# A nanobody against a Fusarium Impact N-terminal domain-containing protein

The target is an Impact N-terminal domain-containing protein from Fusarium, possibly a single domain of it: MSAKRAVQSVLSKPSQPPSWTASKRITEFVAHVAPVTSPSQASSYVESLLESDKRIRNATHNITAWRVRAEGIEHQQFNDDGESGAGSRLLQLMQSMELWDSMVVVTRWYGGAPLGSKRFRLITAVASDAFARAGMVGDKKEEKAKGKKKK

The starting binder is a nanobody, numbered sequentially along its chain: QVQLVESGGGLVQAGGSLRLSCAVSGRTSRRYDMGWFRQAPGKEREFVATISYGGDRTLYADSVKGRFTISRDTAKNMVFLQMNSLKIEDTALYYCAVALFQTVGGNVYPSDYNYWGQGTQVTVSS

Computed backbone of the complex, before any changes:
Amino acid sequence: MSAKRAVQSVLSKPSQPPSWTASKRITEFVAHVAPVTSPSQASSYVESLLESDKRIRNATHNITAWRVRAEGIEHQQFNDDGESGAGSRLLQLMQSMELWDSMVVVTRWYGGAPLGSKRFRLITAVASDAFARAGMVGDKKEEKAKGKKKK
Amino acid sequence: QVQLVESGGGLVQAGGSLRLSCAVSGRTSRRYDMGWFRQAPGKEREFVATISYGGDRTLYADSVKGRFTISRDTAKNMVFLQMNSLKIEDTALYYCAVALFQTVGGNVYPSDYNYWGQGTQVTVSS
């Protein structure tokens, strides 16, 4: 029986509610960010968010990314949820901000008109706004004079 | 909540071909990637191939590159592994798996996968 051991525990509801911080909504995009200590917690937080809000659950895309570092082990994962390239761009944003032990979910509802490449700027913008509102800062911001550029 | 059932395994002569199928049932909250792994007796489970949700990104283990092809039918929730030019070394229990998340560097480790099938045996004879 190749196991569902770790997967089953990841899919259970969290023992405590996630500490979500939300961005300002920009058009058809919103981001939610939270601190997380493990990939299993991050995964369960996504399930909790989707279960708690029908509008988010029914969105066209719920793009996720997280960077978790514990005892020198780095976990960097994402899910595009059908928006190809978006998850890796969220990871790149988090890398440029040197954010660890945190996650982001960017929710998108199609608004009718195609956005083309502009959608990636909006995805990044709502994620950045949510991280700022949550007071999430990387090590370099604590040293001030941080001039990071997106890659 | 998600169940995977592999099929298509069996006994085949070296140089032959087999096509493995994996049916995914149950509910997921998100789109997912799929992979194939294999395990020979006395060895650790080994990455074979992975395919993204949209089918646009694939990755293969060097030992099968050029001989195996992963594909999927997302509408039917199926994933396939076409195995050509089979060698005795390909004898193993083959598992399909679902990854709810993508990992930097690709989903090449068993720990990258959240749901697993029970496996289908492929035996290559001379």

All structures and outcomes described here come from computation, and none has been measured in an experiment.

## The C-terminal stretch of CDR3

Would Y113→F, in the binder's CDR3 loop, disrupt binding to the target? Yes, binding is predicted to suffer badly. Y113 has no lasting contact with the target, yet once its hydroxyl is removed, the binder can no longer be placed reliably. Contacts do not explain this, though the tyrosine may help hold the loop in shape. The starting design remains the parent sequence, the best so far and the basis for the next round.

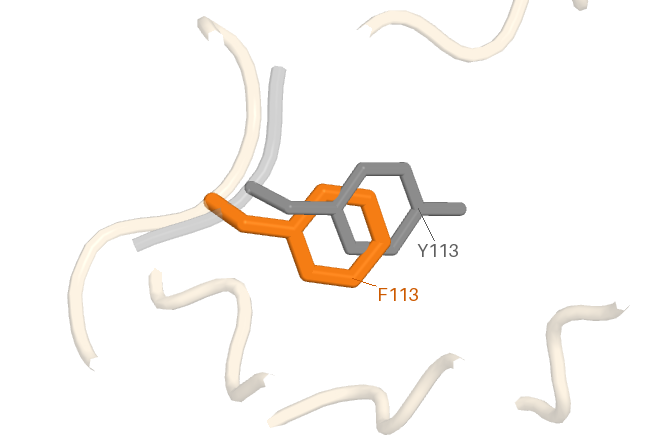
Y113→F, with the old side chain in gray and the new one in orange; target residues, blue in these close-ups, are too distant to be drawn here. Dashes in these pictures mark polar contacts in a single prediction; some don't hold up in repeat predictions, and the text doesn't count them.

What is the verdict on Y109→L, also in CDR3? It is beneficial, with a predicted gain in binding. Neither tyrosine nor leucine at this position touches the target consistently. The new contact appears in CDR1, where the binder's S29 now rests against the target's L50. The smaller side chain may let the binder settle a little differently, but the contacts offer no direct explanation. L109 is carried forward.

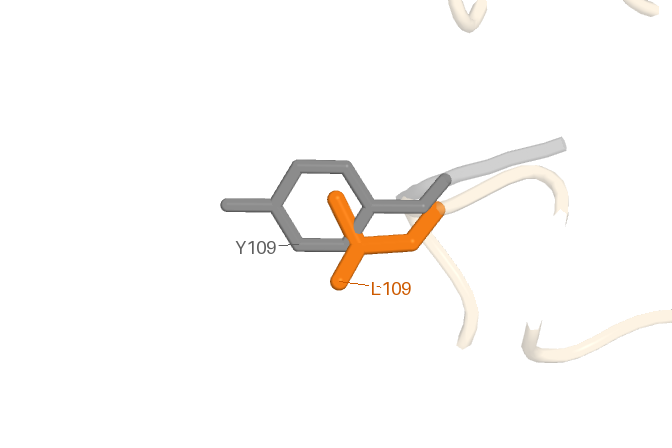
Y109→L, with no target residue near enough to be drawn.

## CDR3 and CDR1 against the target's helix and strands

Does F101→W disrupt the binder's association with the target? No, association is predicted to improve greatly. In the parent sequence, F101 of CDR3 lies against the target's helix residues S43 and V46 and its strand residues T64, W66, Q77 and F78. Tryptophan occupies the same site, extends to N79 and forms a hydrogen bond with S43.

Its larger ring system probably fills the site better, and its ring NH can donate a hydrogen bond, which phenylalanine's side chain cannot. Next door, the binder's Q102 gains contact with the target's D80, while the recent contact between S29 and the target's L50 disappears. W101 joins L109 in the parent sequence.

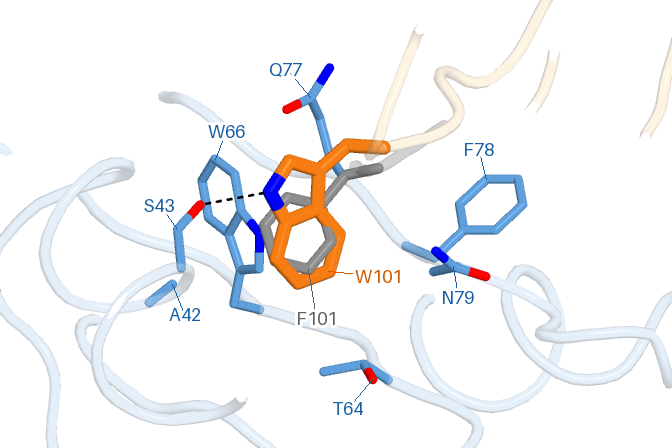
F101→W among target residues A42, S43, T64, W66, Q77, F78 and N79.

Is S29→F in CDR1 worth making? Probably not, as binding is predicted to fall. The serine makes a hydrogen bond to E47 on the target's helix. Phenylalanine instead leans on E47 and E51, and the binder's R30 loses touch with the target's D81. Although W101 gains packing against the target's S43, trading a hydrogen bond for a nonpolar ring beside acidic side chains seems a poor exchange. S29 stays.

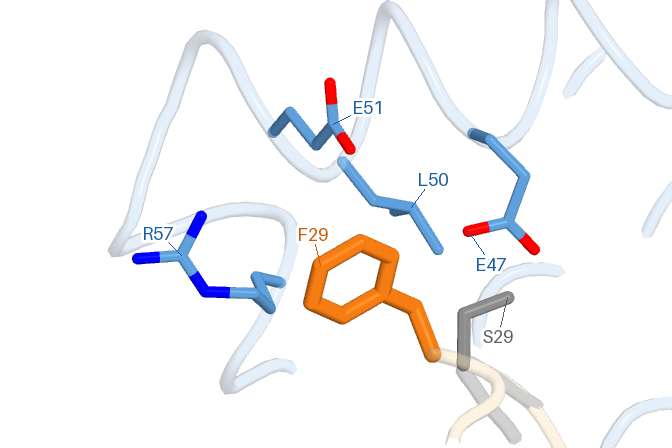
S29→F beside target residues E47, L50, E51 and R57.

Would L100→R in CDR3 interfere with binding? Yes, the modelled binding weakens. L100 holds the target's N79 through a backbone hydrogen bond, which needs no particular side chain. Arginine keeps that bond and adds another to the target's S43, and W101 also nestles against S43. Added contacts thus need not make a better design. One possible cost is fitting a long, charged group into a place that suits leucine. The parent sequence keeps L100.

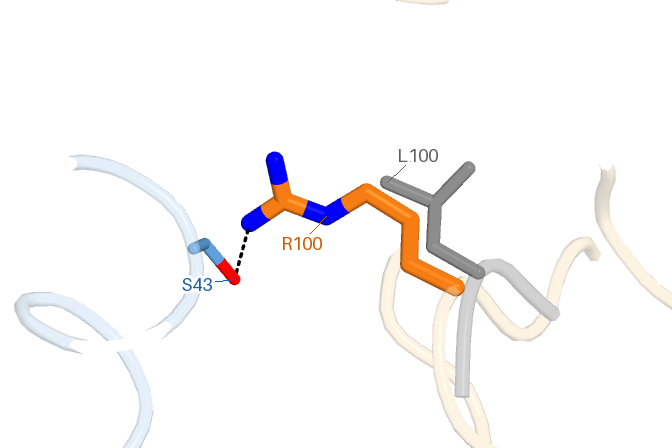
L100→R near the target's S43.

What about L100→Y at the same position? It is predicted to be detrimental. The backbone hydrogen bond to the target's N79 persists, and the tyrosine ring finds no new partner. The contacts leave the decline unexplained, although a bulky, rigid ring may sit awkwardly here. The substitution is dropped.

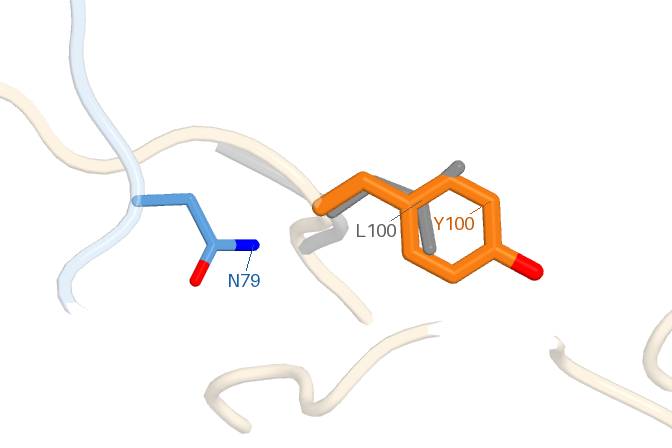
L100→Y near the target's N79.

Does Q102→G in CDR3 disturb the association? Yes, the computed association is severely disrupted, and where the binder sits becomes uncertain. Q102 pairs backbone to backbone with the target's strand at F78, lies against F78 and D80, and makes a hydrogen bond to the backbone of D80. Glycine could in principle keep the strand pairing, but it has no side chain and makes a loop more flexible. Both changes plausibly loosen this anchor, so Q102 is retained.

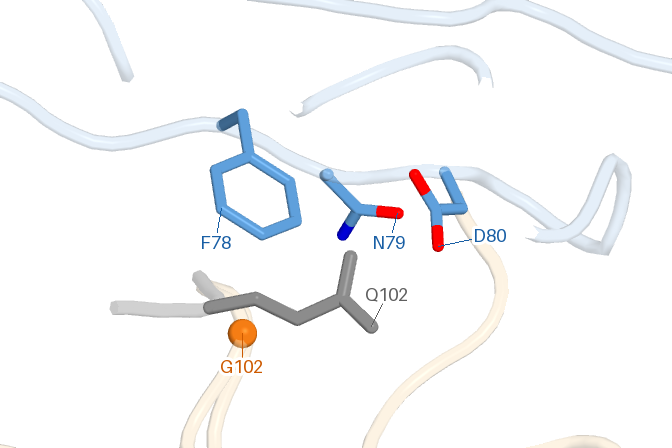
Q102→G alongside target residues F78, N79 and D80.

Would R30→K in CDR1 be worthwhile? Probably not, since a steep fall in binding is predicted. In the parent sequence, R30 lies against the target's V46, N79 and D81 and makes a hydrogen bond to T64. Lysine still touches V46 and N79 but loses both D81 and T64, and added packing of W101 against the target's S43 does not compensate. The positive charge is conserved, which suggests that the side chain's shape matters more than its charge. R30 stays.

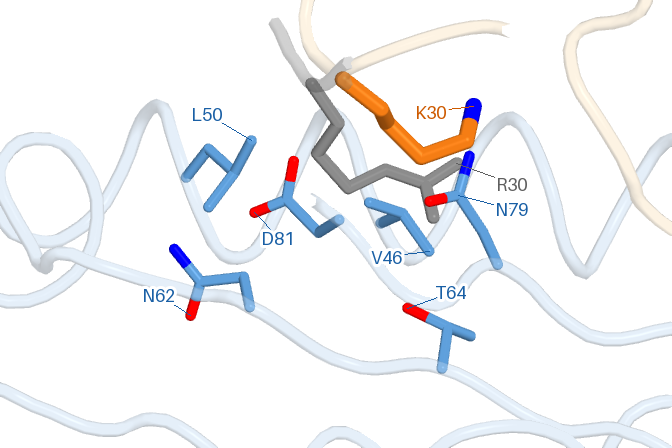
R30→K among target residues V46, L50, N62, T64, N79 and D81.

Would L100→M in CDR3 disrupt binding? No, predicted binding looks undisturbed. Methionine keeps the backbone hydrogen bond to the target's N79 and adds nothing. Like leucine, it is nonpolar, moderate in size and without a ring, which may be why it is tolerated where arginine and tyrosine are not. With no gain on offer, the parent sequence is unchanged.

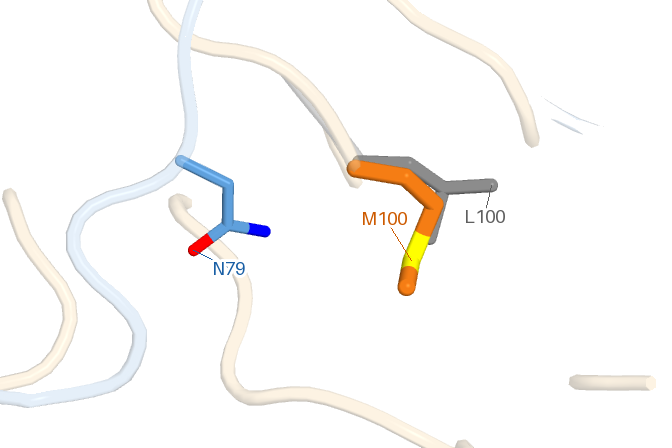
L100→M near the target's N79.

## CDR3 around the target's Q77

What is the verdict on D112→P? It is strongly detrimental to predicted binding. The binder's aspartate only grazes the target's Q77, and proline does the same. However, the binder shifts on the target, and its T103 loses a hydrogen bond to Q77. Proline restricts the backbone and lacks an amide hydrogen, so it may distort CDR3 and displace residues farther along the loop. The substitution is not kept.

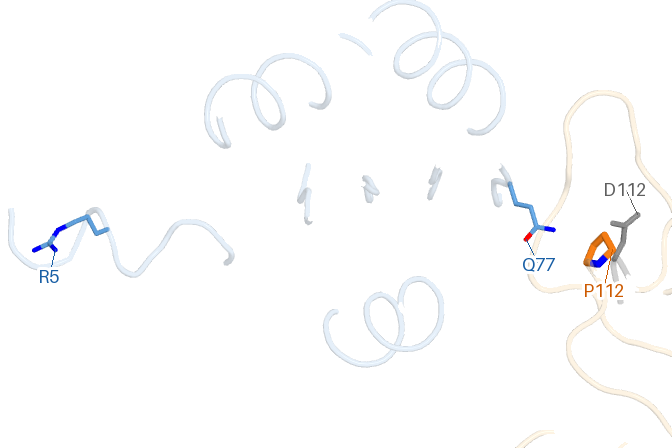
D112→P with target residues R5 and Q77.

Does D112→T disrupt the association? No, the modelled association is essentially unaffected. Threonine brushes the target's Q77 as lightly as aspartate does, and the other contacts hold. The negative charge therefore seems dispensable, which supports the idea that proline's trouble lies in the backbone. D112 remains in the parent sequence.

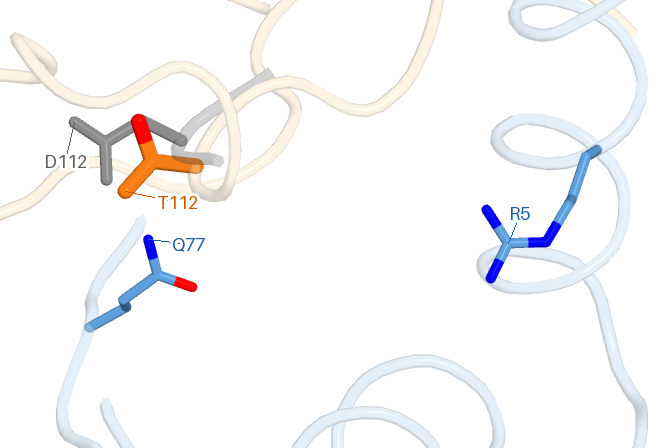
D112→T with target residues R5 and Q77.

Is Y113→L worth it for the binder? Probably not, because binding is expected to drop sharply. Neither residue keeps steady contact with the target, but the effects spread along CDR3. T103 now merely rests against the target's Q77 without its hydrogen bond, and Q102 loses its packing against the target's D80. Since phenylalanine also fares badly here, the whole tyrosine, hydroxyl included, may be needed to support the loop. Y113 is kept.

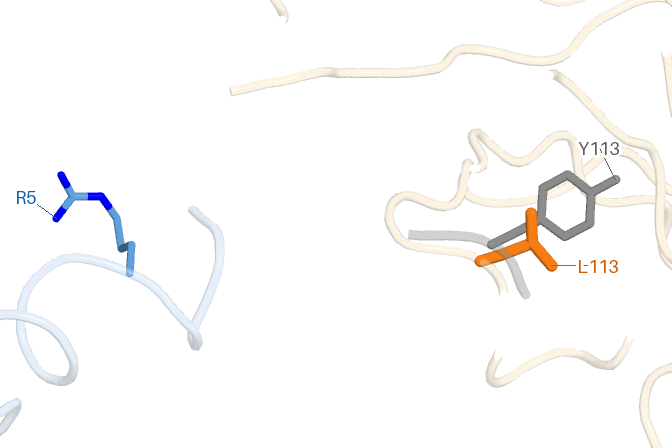
Y113→L with the target's R5.

## CDR1 and CDR3 around the target's N79

Would R30→G in CDR1 disrupt binding? Yes, the predicted loss is large. Glycine gives up arginine's contacts with the target's V46, T64, N79 and D81, and the binder moves. Its S29 loses the hydrogen bond to the target's E47, while W101 leaves the target's V46 and presses against S43. The side chain at position 30 appears to brace the binder in a way that its neighbours depend on. Glycine is not adopted.

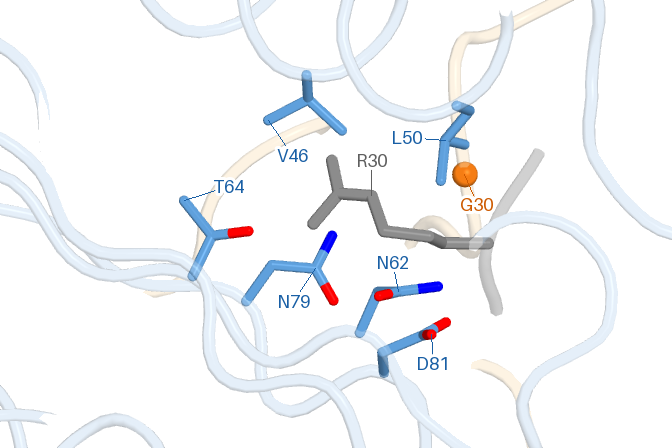
R30→G among target residues V46, L50, N62, T64, N79 and D81.

How does R30→L fare? It is neutral, with predicted binding about level with the parent sequence. Leucine cannot make the hydrogen bond to the target's T64, but it keeps V46, N79 and D81 and also reaches N62. Elsewhere, W101 gains packing on the target's S43, while the binder loses S29's bond to E47 and Q102's packing against D80.

Neither a positive charge nor the T64 bond seems essential, then. Arginine and leucine both span the site from V46 to D81, whereas lysine and glycine do not, so filling this space is the likelier requirement. As leucine brings no gain, R30 stays.

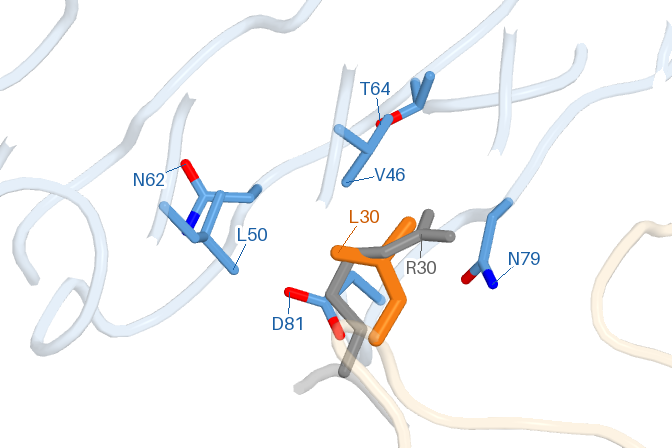
R30→L among target residues V46, L50, N62, T64, N79 and D81.

Does L100→F in CDR3 disrupt the binder's association with the target? Yes, association is predicted to weaken. The backbone hydrogen bond to the target's N79 survives, but the ring adds no contact, and the binder's R30 parts from the target's D81. Together with the tyrosine result, this suggests that aromatic bulk suits the position poorly, with or without a hydroxyl. L100 is retained.

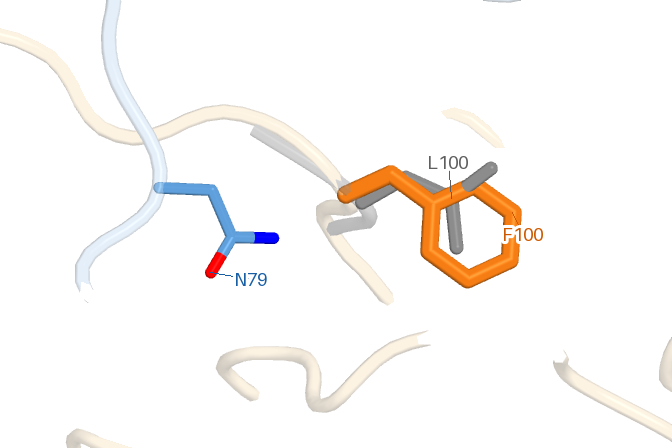
L100→F near the target's N79.

## What this target wants from a binder

The best design overall carries Y109→L and F101→W. It is predicted to bind far better than the starting design, and its interface is modelled with confidence.

Its sequence is: QVQLVESGGGLVQAGGSLRLSCAVSGRTSRRYDMGWFRQAPGKEREFVATISYGGDRTLYADSVKGRFTISRDTAKNMVFLQMNSLKIEDTALYYCAVALWQTVGGNVLPSDYNYWGQGTQVTVSS

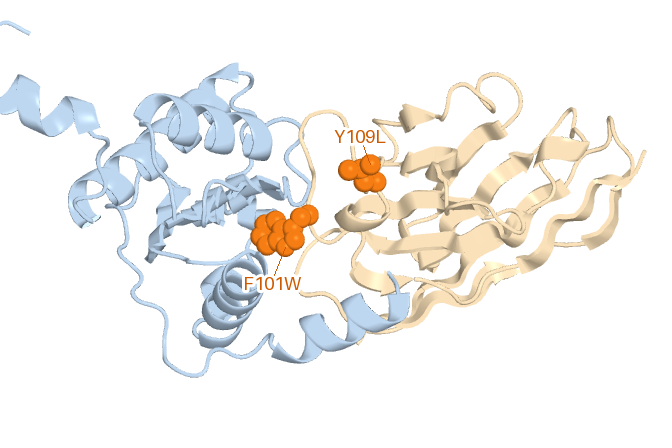
The whole final complex, with the target in pale blue, the binder in pale orange and the substituted side chains L109 and W101 as orange spheres.

The predictions favor a CDR3 that follows the target from Q77 to D80. At its centre is the binder's W101, a large aromatic residue that fits between helix and strands and makes a hydrogen bond to the target's S43. Beside it, Q102 pairs with the target's F78 and reaches D80, and T103 bonds to Q77. Position 100 binds the target's N79 through its backbone and does best with leucine or methionine.

In CDR1, they favor serine over phenylalanine at position 29, facing the target's E47, and a space-filling arginine or leucine at position 30. The binder's R31 is never varied, so its importance is untested, but it forms a salt bridge with the target's D81 and hydrogen bonds with T60, N79 and D81.

Away from the main contacts, the predictions favor leucine at binder position 109 and tyrosine at 113, and they accept aspartate or threonine at 112. They argue against glycine at 30 or 102, lysine at 30, arginine or the tested aromatic rings at 100, and proline at 112. Even a residue that makes no steady contact with the target deserves care, since it may support the loop that does.